Biochemist: The target is a bacterial DUF1653 domain-containing protein: MHEIVVGGLYRHFKGMYYYVKDIAIHSETGEPFVVYQQLYGERKTYIRPLSMFASPVDHEKYPDVKQKERFKLMSGRDKA

The starting binder is a nanobody: DVQLVESGGGLVQAGGSLRLSCAASGFTFSDEIMYWGRQAPGKGREWVSGIYPDGSKTAYASSVKGRFTISRDNAKNTLYLQMNNLKPEDTALYYCAKLIQETLLSGGRSAFLYWGQGTQVTVSS

Predicted structure:
């Protein structure tokens, strides 16, 4: 997955769904983070480095997982 | 078009040093936070270091702190990574990167990291 859509609905490869609330910059390091919220359970909000959020599934660790992306966008993309 | 072209990789013995360069074009380099990342064989891409547009703040992954130094020359549109005391674990394809943000037709926002093609660093024991 290349592009992170703010407001997008995402499916984690383990089957849970998340909402991307924003992209934030770590004020000390400059590293971009995805701010995302569980769409289940306690609805907690998490952060994760953008590079990790957008990374592929480790198929050596999870050989039965068909999804290539760790987080897959479930809504259509809007691009200019 | 944004272009990021890395160079300076090679084969080096453990304990050795290398200096990577990243030539940037197609954007105002001096306005951008710039990053180095790396990808070891069979692993995902890892953030290594970042530097603010004016060079005033730098940051490093814990695995490279004290050994790697990021710098930039805004007059030359060039990003650097000085790598000292290299270890076999540092063997990877090294990339420079910048954040790209777009406004969608819906009025929403999207973002991604744009990566260069990478330069190979191989550290022998």
């Amino acid at each position: 997955m290349h592009e992170i859509v703010v407001g997008g609905l995402y499916r984690h490869f383990k089957g849970m769904y998340y909402y991307v609330k924003d992209i934030a910059i770590h004020s000390e390091t400059g590293e971009p983070f995805v701010v995302y919220q569980q769409l289940y359970g306690e609805r907690k909000t998490y952060i994760r480095p953008l590079s990790m959020f957008a990374s592929p599934v480790d198929h050596e660790k999870y050989p039965d997982v068909k999804q290539k992306e760790r987080f897959k966008l479930m809504s259509g993309r809007d691009k200019a | 078009d944004v272009q990021l072209v890395e160079s300076g990789g090679g084969l080096v013995q453990a304990g050795g040093s290398l200096r990577l360069s990243c030539a940037a074009s197609g954007f105002t380099f001096s306005d951008e936070i710039m990053y180095w990342g790396r990808q070891a064989p069979g692993k995902g891409r890892e953030w290594v270091s970042g530097i603010y547009p004016d060079g005033s703040k730098t940051a490093y992954a814990s695995s490279v702190k004290g050994r790697f130094t990021i710098s930039r020359d805004n007059a030359k549109n060039t990003l650097y990574l000085q790598m000292n005391n290299l270890k076999p674990e540092d063997t990877a394809l090294y990339y420079c990167a910048k954040l790209i943000q777009e406004t969608l037709l819906s009025g929403g926002r999207s973002a991604f990291l744009y990566w260069g093609q990478g330069t190979q660093v191989t550290v022998s024991s």

Structural biologist: Every structure and binding effect we discuss is predicted; nothing is measured.

Biochemist: Numbering each chain sequentially, suppose we change binder Ser110 to Val. Does that make a poorer binder?

Structural biologist: No, a better one, by prediction. In CDR3, serine hydrogen-bonds to target Glu3 and touches Val5. Valine gives up the bond but stays against Val5, so a nonpolar side chain seems to suit this spot. This variant becomes the template, the best design so far, on which the next is built.

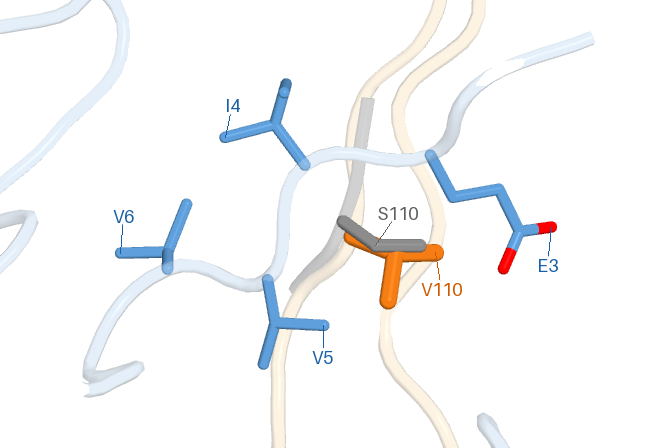
Ser110 to Val, with the old side chain gray, the new one orange, and target Glu3 through Val6 blue. These views use one predicted model apiece and draw its polar contacts as dashes; only those that persist from model to model count as bonds in the text.

Biochemist: Is binder Tyr52 to Ser enhancing, neutral or detrimental for affinity?

Structural biologist: Detrimental, in the model. This CDR2 tyrosine rests on target Gly30 and hydrogen-bonds to the Ser27 backbone. Serine makes no lasting contact, and binder Lys57 loses its own bond to that backbone. Serine is probably too small to replace the ring, so tyrosine stays.

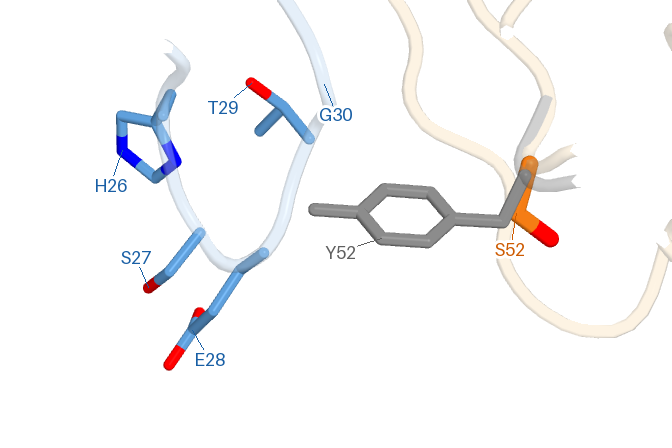
Tyr52 to Ser, beside target His26 through Gly30.

Biochemist: True or false: relative to the template, binder Arg109 to Phe favors binding.

Structural biologist: False; it is predicted to disfavor binding. Either residue at this CDR3 position touches target Val6 and pairs with its backbone, but phenylalanine cannot form arginine's salt bridge to target Asp22. Removing positive charge near that carboxylate is the likely cost.

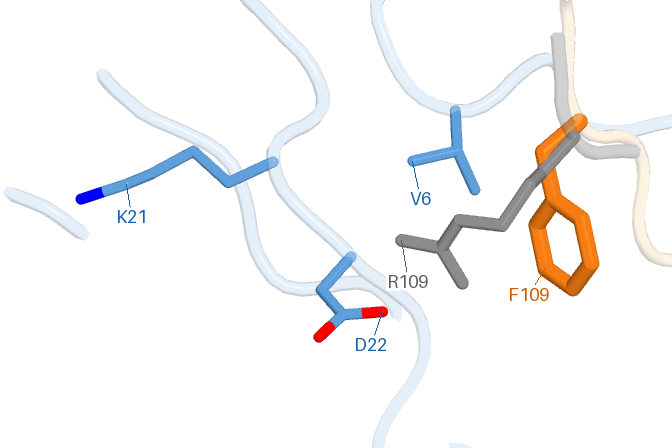
Arg109 to Phe, with target Val6, Lys21 and Asp22.

Biochemist: Do Ile33 to Pro, Tyr52 to Lys and Val110 to Ile together strengthen the nanobody's binding?

Structural biologist: No, computed binding gets weaker. Proline in CDR1 loses isoleucine's contact with target Gly30. Lysine only grazes target Ser27, whose backbone loses its bonds from binder positions 52 and 57. Ile110 touches target Glu3 as well as Val5. The losses along the Ser27 loop may be responsible, but no substitution is isolated here.

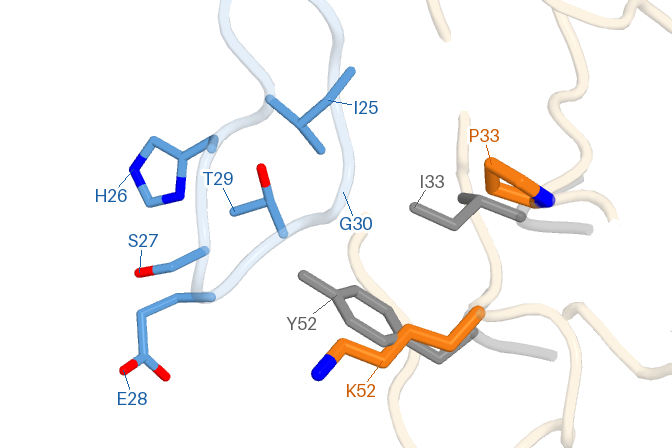
Tyr52 to Lys and Ile33 to Pro, with target Ile25 through Gly30.

Biochemist: Would binder Leu113 to Trp tighten or loosen the grip on the target?

Structural biologist: Loosen it, the prediction says. This CDR3 leucine lies against target Pro32 and the helix residues Leu50 and Ser51. Tryptophan still reaches all three and even hydrogen-bonds to Ser51, so the contacts don't explain the drop. Its bulk may fit poorly.

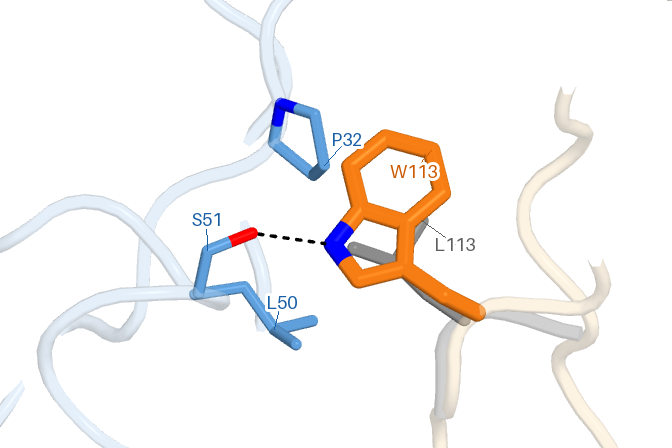
Leu113 to Trp, with target Pro32, Leu50 and Ser51.

Biochemist: Does binding survive binder Leu113 to Met intact?

Structural biologist: Yes, it is predicted to. Methionine keeps only the contact with target Pro32, yet a flexible, nonpolar chain near leucine's size apparently suffices. With no gain, the template keeps leucine.

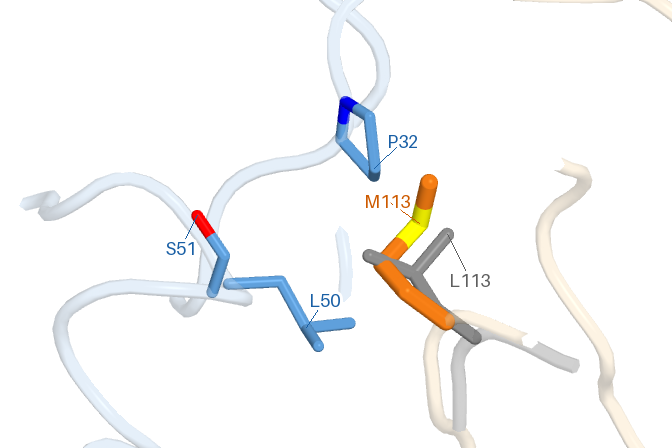
Leu113 to Met, with target Pro32, Leu50 and Ser51.

Biochemist: Suppose we change binder Gly108 to Val. Is that variant a poorer binder?

Structural biologist: No, it is modelled as a better one. Glycine here in CDR3 has no stable contact, while valine brushes target Val5, Gly76, Asp78 and Lys79. Those light touches may help, or the branched side chain may restrain the loop. Val108 joins the template.

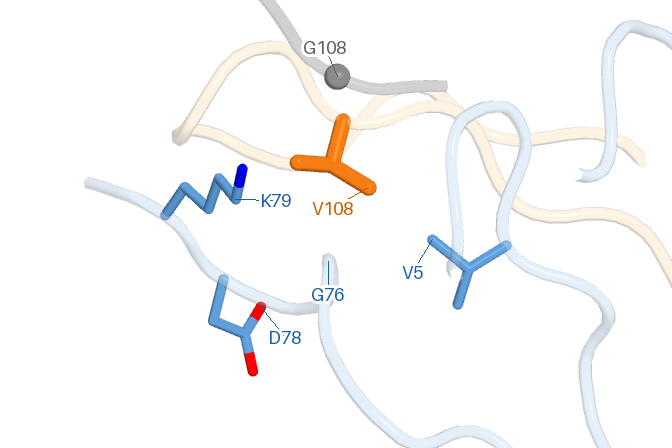
Gly108 to Val, among target Val5, Gly76, Asp78 and Lys79.

Biochemist: How would you classify binder Ser106 to Gly: enhancing, neutral or detrimental?

Structural biologist: Neutral for predicted affinity. The CDR3 serine's contact with target Asp78 disappears, while elsewhere binder Lys57 gains a salt bridge to target Glu28. These changes may offset each other, or neither may matter much. Serine stays.

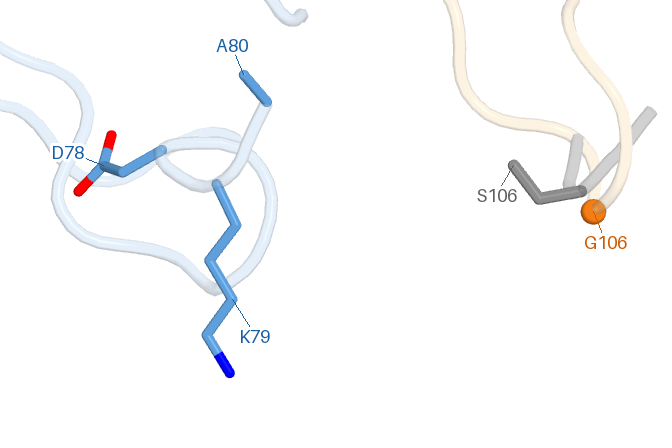
Ser106 to Gly, near target Asp78, Lys79 and Ala80.

Biochemist: True or false: binder Tyr52 to Phe favors binding over the template.

Structural biologist: True, as computed. Without the hydroxyl, the bond to the target Ser27 backbone goes, but the ring now lies against Thr29 as well as Gly30. This suggests that ring packing matters more than that bond. Elsewhere, binder Phe112 reaches target Met1, and binder Glu102 is no longer close to the like charge of target Glu3. Phe52 is carried forward.

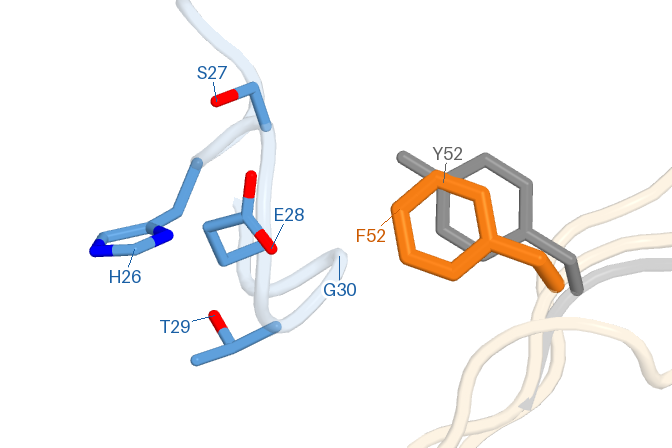
Tyr52 to Phe, beside target His26 through Gly30.

Biochemist: Does combining Phe52 to Tyr, Val110 to Asn and Phe112 to Tyr strengthen the nanobody's binding?

Structural biologist: No, binding is expected to weaken. Tyr52 hydrogen-bonds to the backbone of target His26 and Ser27, and Asn110 to target Glu3. However, the three positions lose their respective contacts with target Thr29, Val5 and Met1, and binder Glu102 again approaches target Glu3. New hydrogen bonds must repay the cost of shedding water, and these may not also cover the lost packing.

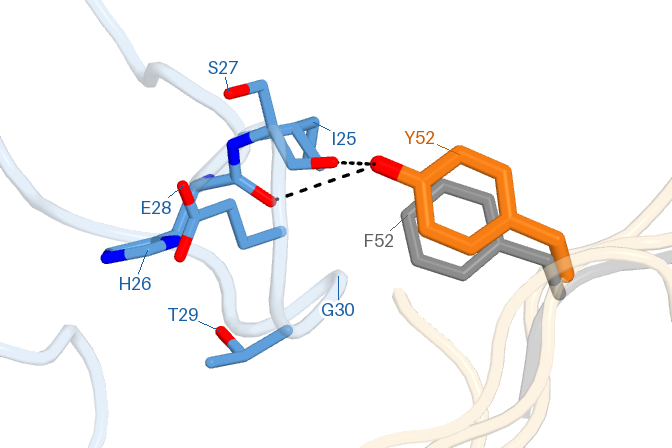
Phe52 to Tyr, with target Ile25 through Gly30.

Biochemist: Would Phe52 to Tyr, Ser106 to Lys and Arg109 to Leu tighten or loosen the binder's grip?

Structural biologist: Loosen it greatly, in the model. Tyr52 trades contact with target Thr29 for a bond to the Ser27 backbone. Position 106 has no steady partner before or after. Leu109 holds on to target Val6 but offers Asp22 no charge. Earlier variants make positions 52 and 109 plausible causes, though their shares are unknown.

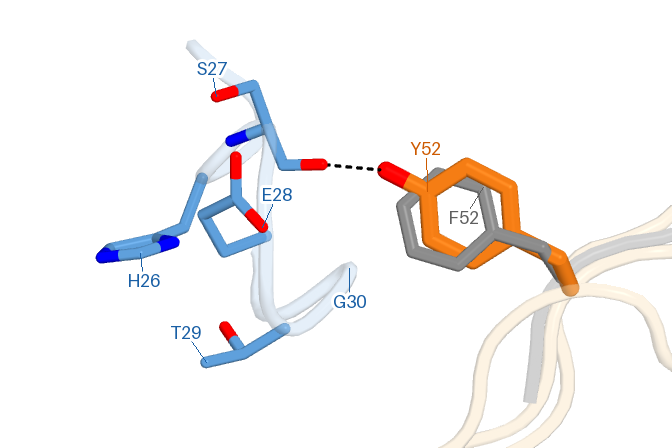
Phe52 to Tyr, with target His26 through Gly30.

Biochemist: Does binding survive binder Arg109 to Lys?

Structural biologist: Yes, predicted binding is intact. Lysine keeps the backbone bond and packing with target Val6, though it forms no salt bridge to Asp22. Since phenylalanine fares worse, a flexible, positive side chain may matter more than that particular bridge. The template retains arginine.

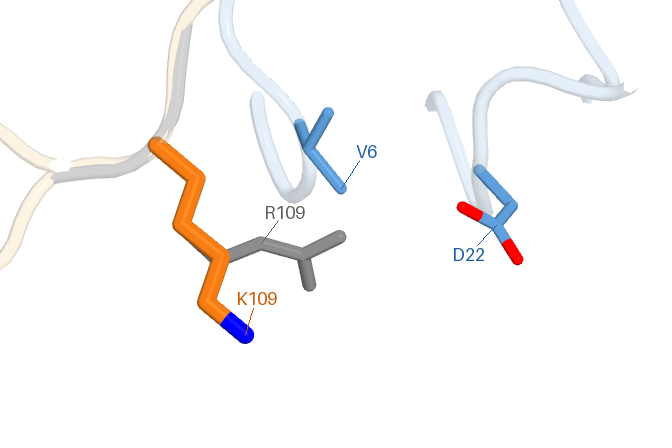
Arg109 to Lys, with target Val6 and Asp22.

Biochemist: Suppose the binder carries Tyr114 to Trp. Does it bind more poorly?

Structural biologist: No, about as well as before, by prediction. This CDR3 tyrosine only skims target Met1. Tryptophan makes fuller contact, but binder Leu113 loses touch with target Pro32, possibly cancelling any benefit. Tyrosine stays.

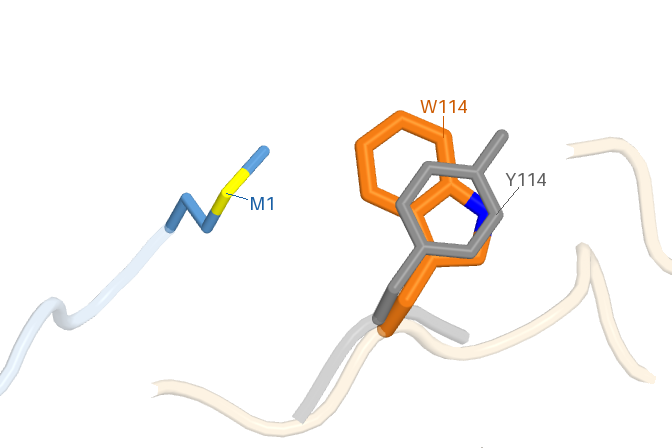
Tyr114 to Trp, beside target Met1.

Biochemist: Classify binder Val110 to Glu: enhancing, neutral or detrimental?

Structural biologist: Detrimental to computed affinity. In this template, valine sits against target Glu3 and Val5. Glutamate gains a salt bridge to target Arg77, but leaves Val5 and puts a negative charge beside Glu3. Repulsion and lost nonpolar contact probably outweigh the bridge.

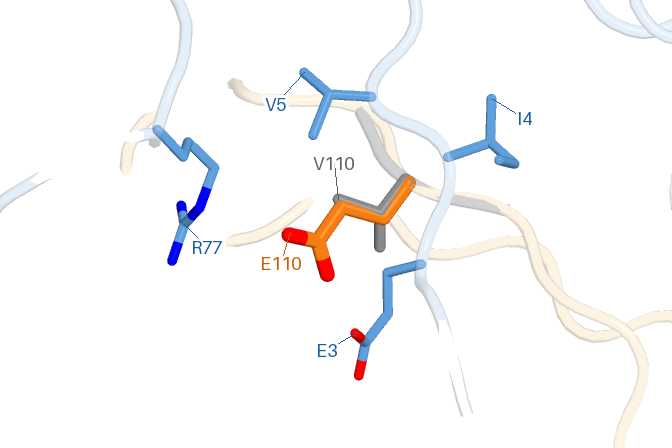
Val110 to Glu, with target Glu3, Ile4, Val5 and Arg77.

Biochemist: True or false: binder Tyr114 to Met favors binding.

Structural biologist: False; modelled binding is essentially unaffected. The faint contact with target Met1 goes, as does that between binder Leu113 and target Pro32. Position 114 seems to contribute little, and the template is unchanged.

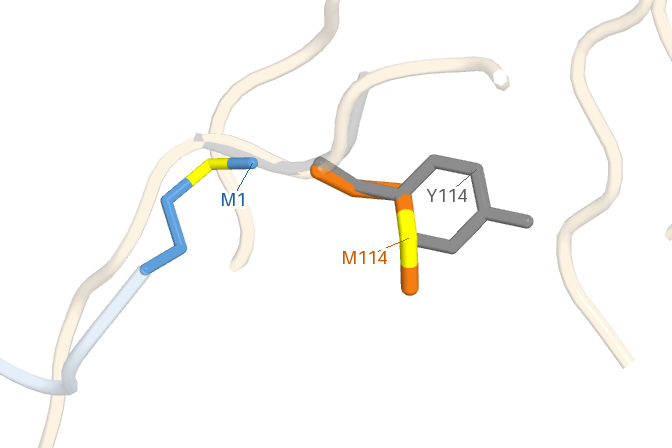
Tyr114 to Met, with target Met1.

Biochemist: Does binder Tyr35 to Phe strengthen binding?

Structural biologist: No, it is predicted to stay about the same. This CDR1 ring loses its hydrogen bond to the target Gly30 backbone, still covers Gly30 and Pro32, and adds Glu31. Binder Glu102 also comes near the like-charged target Glu3. The hydroxyl looks dispensable, but the template keeps it.

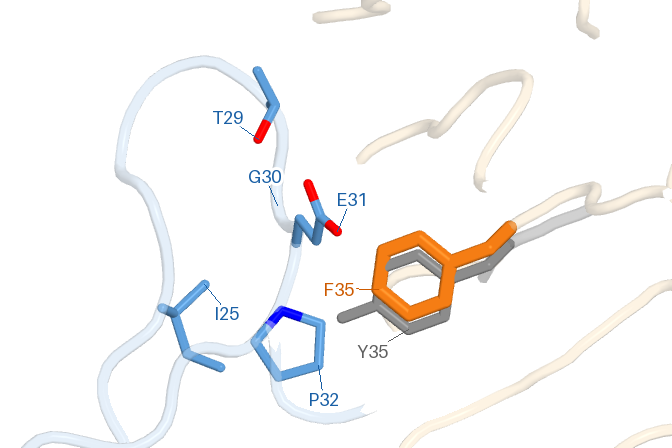
Tyr35 to Phe, with target Ile25 and Thr29 through Pro32.

Biochemist: Would Ser106 to Gly, Val108 to Pro and Phe112 to Tyr tighten or loosen the binder's grip?

Structural biologist: Likely neither, according to the model. Position 106 still has no stable contact, Pro108 sits more fully against target Val5, and Tyr112 keeps the ring's contacts with target Met1 and Glu3. Binder Leu113 loses target Pro32. CDR3 seems to tolerate the combination, which is not carried forward.

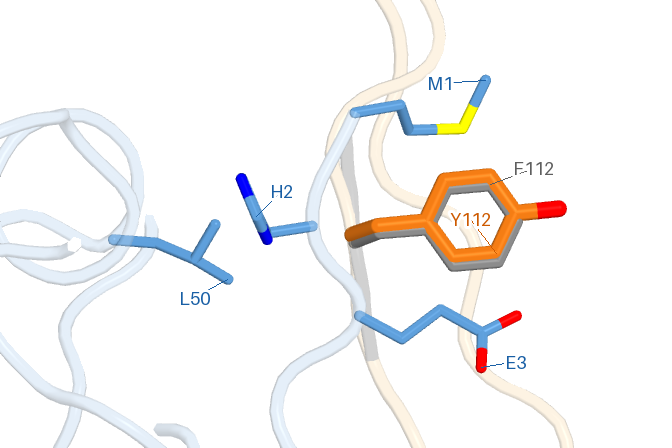
Phe112 to Tyr, with target Met1, His2, Glu3 and Leu50.

Biochemist: Does binding survive Ile33 to Leu, Ala59 to Gly and Gln101 to Trp together in the binder?

Structural biologist: Yes, and it is predicted to improve. In CDR3, glutamine hardly reaches target Ile23, whereas tryptophan lies against both Val6 and Ile23. Leu33 only brushes target Ile25 and Gly30, and Gly59 in CDR2 has less contact with target Thr29. Binder Phe52 gains contact with target Ser27, while binder Leu99, Arg109 and Ala111 stop packing against target Pro32, Val6 and Ile23, respectively. A broad ring covering a nonpolar patch could explain the gain, but no variant isolates it. All three substitutions are kept.

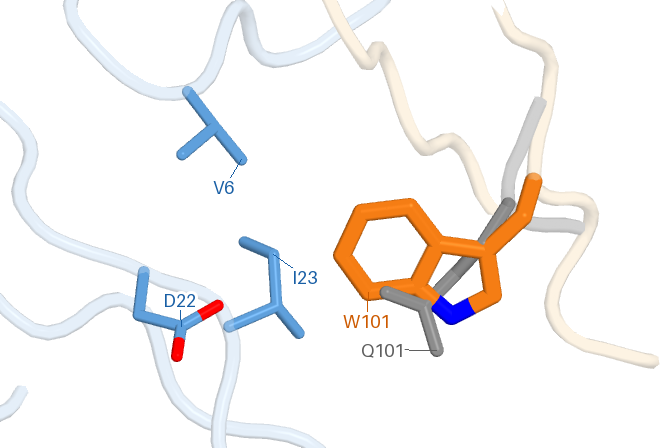
Gln101 to Trp, with target Val6, Asp22 and Ile23.

Biochemist: Which variant ranks highest overall?

Structural biologist: That last one: DVQLVESGGGLVQAGGSLRLSCAASGFTFSDELMYWGRQAPGKGREWVSGIFPDGSKTGYASSVKGRFTISRDNAKNTLYLQMNNLKPEDTALYYCAKLIWETLLSGVRVAFLYWGQGTQVTVSS

It carries Ile33 to Leu, Tyr52 to Phe, Ala59 to Gly, Gln101 to Trp, Gly108 to Val and Ser110 to Val. Its predicted binding is far better than the starting design's, and its interface is modelled with confidence.

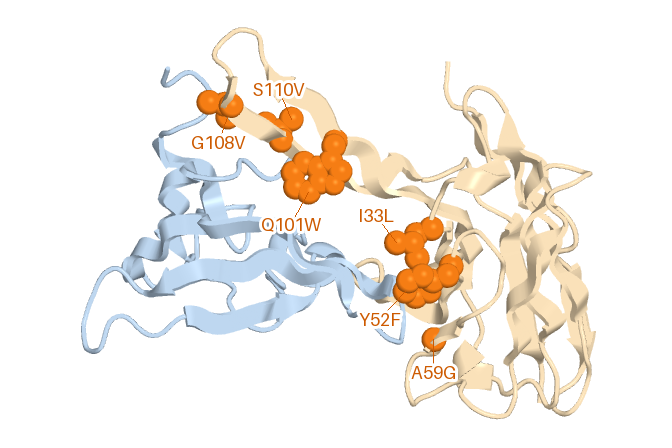
The final complex, with the target pale blue, the binder pale orange, and side chains that differ from the start as orange spheres.

Biochemist: So what does this target want from a binder?

Structural biologist: The predictions favor aromatic rings against the target's stretch from Ser27 to Pro32, supplied by binder Phe52, framework Trp47, and tyrosine or phenylalanine at 35. In CDR3, binder positions 109 and 111 pair with the backbone of target Val6 and Ile4. Around them, the models favor valine at 108 and 110, arginine or lysine at 109, and leucine or methionine at 113. Binder Phe112 covers target Met1 and Glu3, and Trp101, favored only as part of a combination, covers target Val6 and Ile23. Binder positions 106 and 114 look tolerant.

In the binder, the predictions argue against shrinking 52 to serine, replacing the charge at 109 with a hydrophobic group, putting an acid at 110, or enlarging 113 to tryptophan. Across these variants, well-fitted nonpolar contact tends to do more for predicted binding than an added hydrogen bond or salt bridge.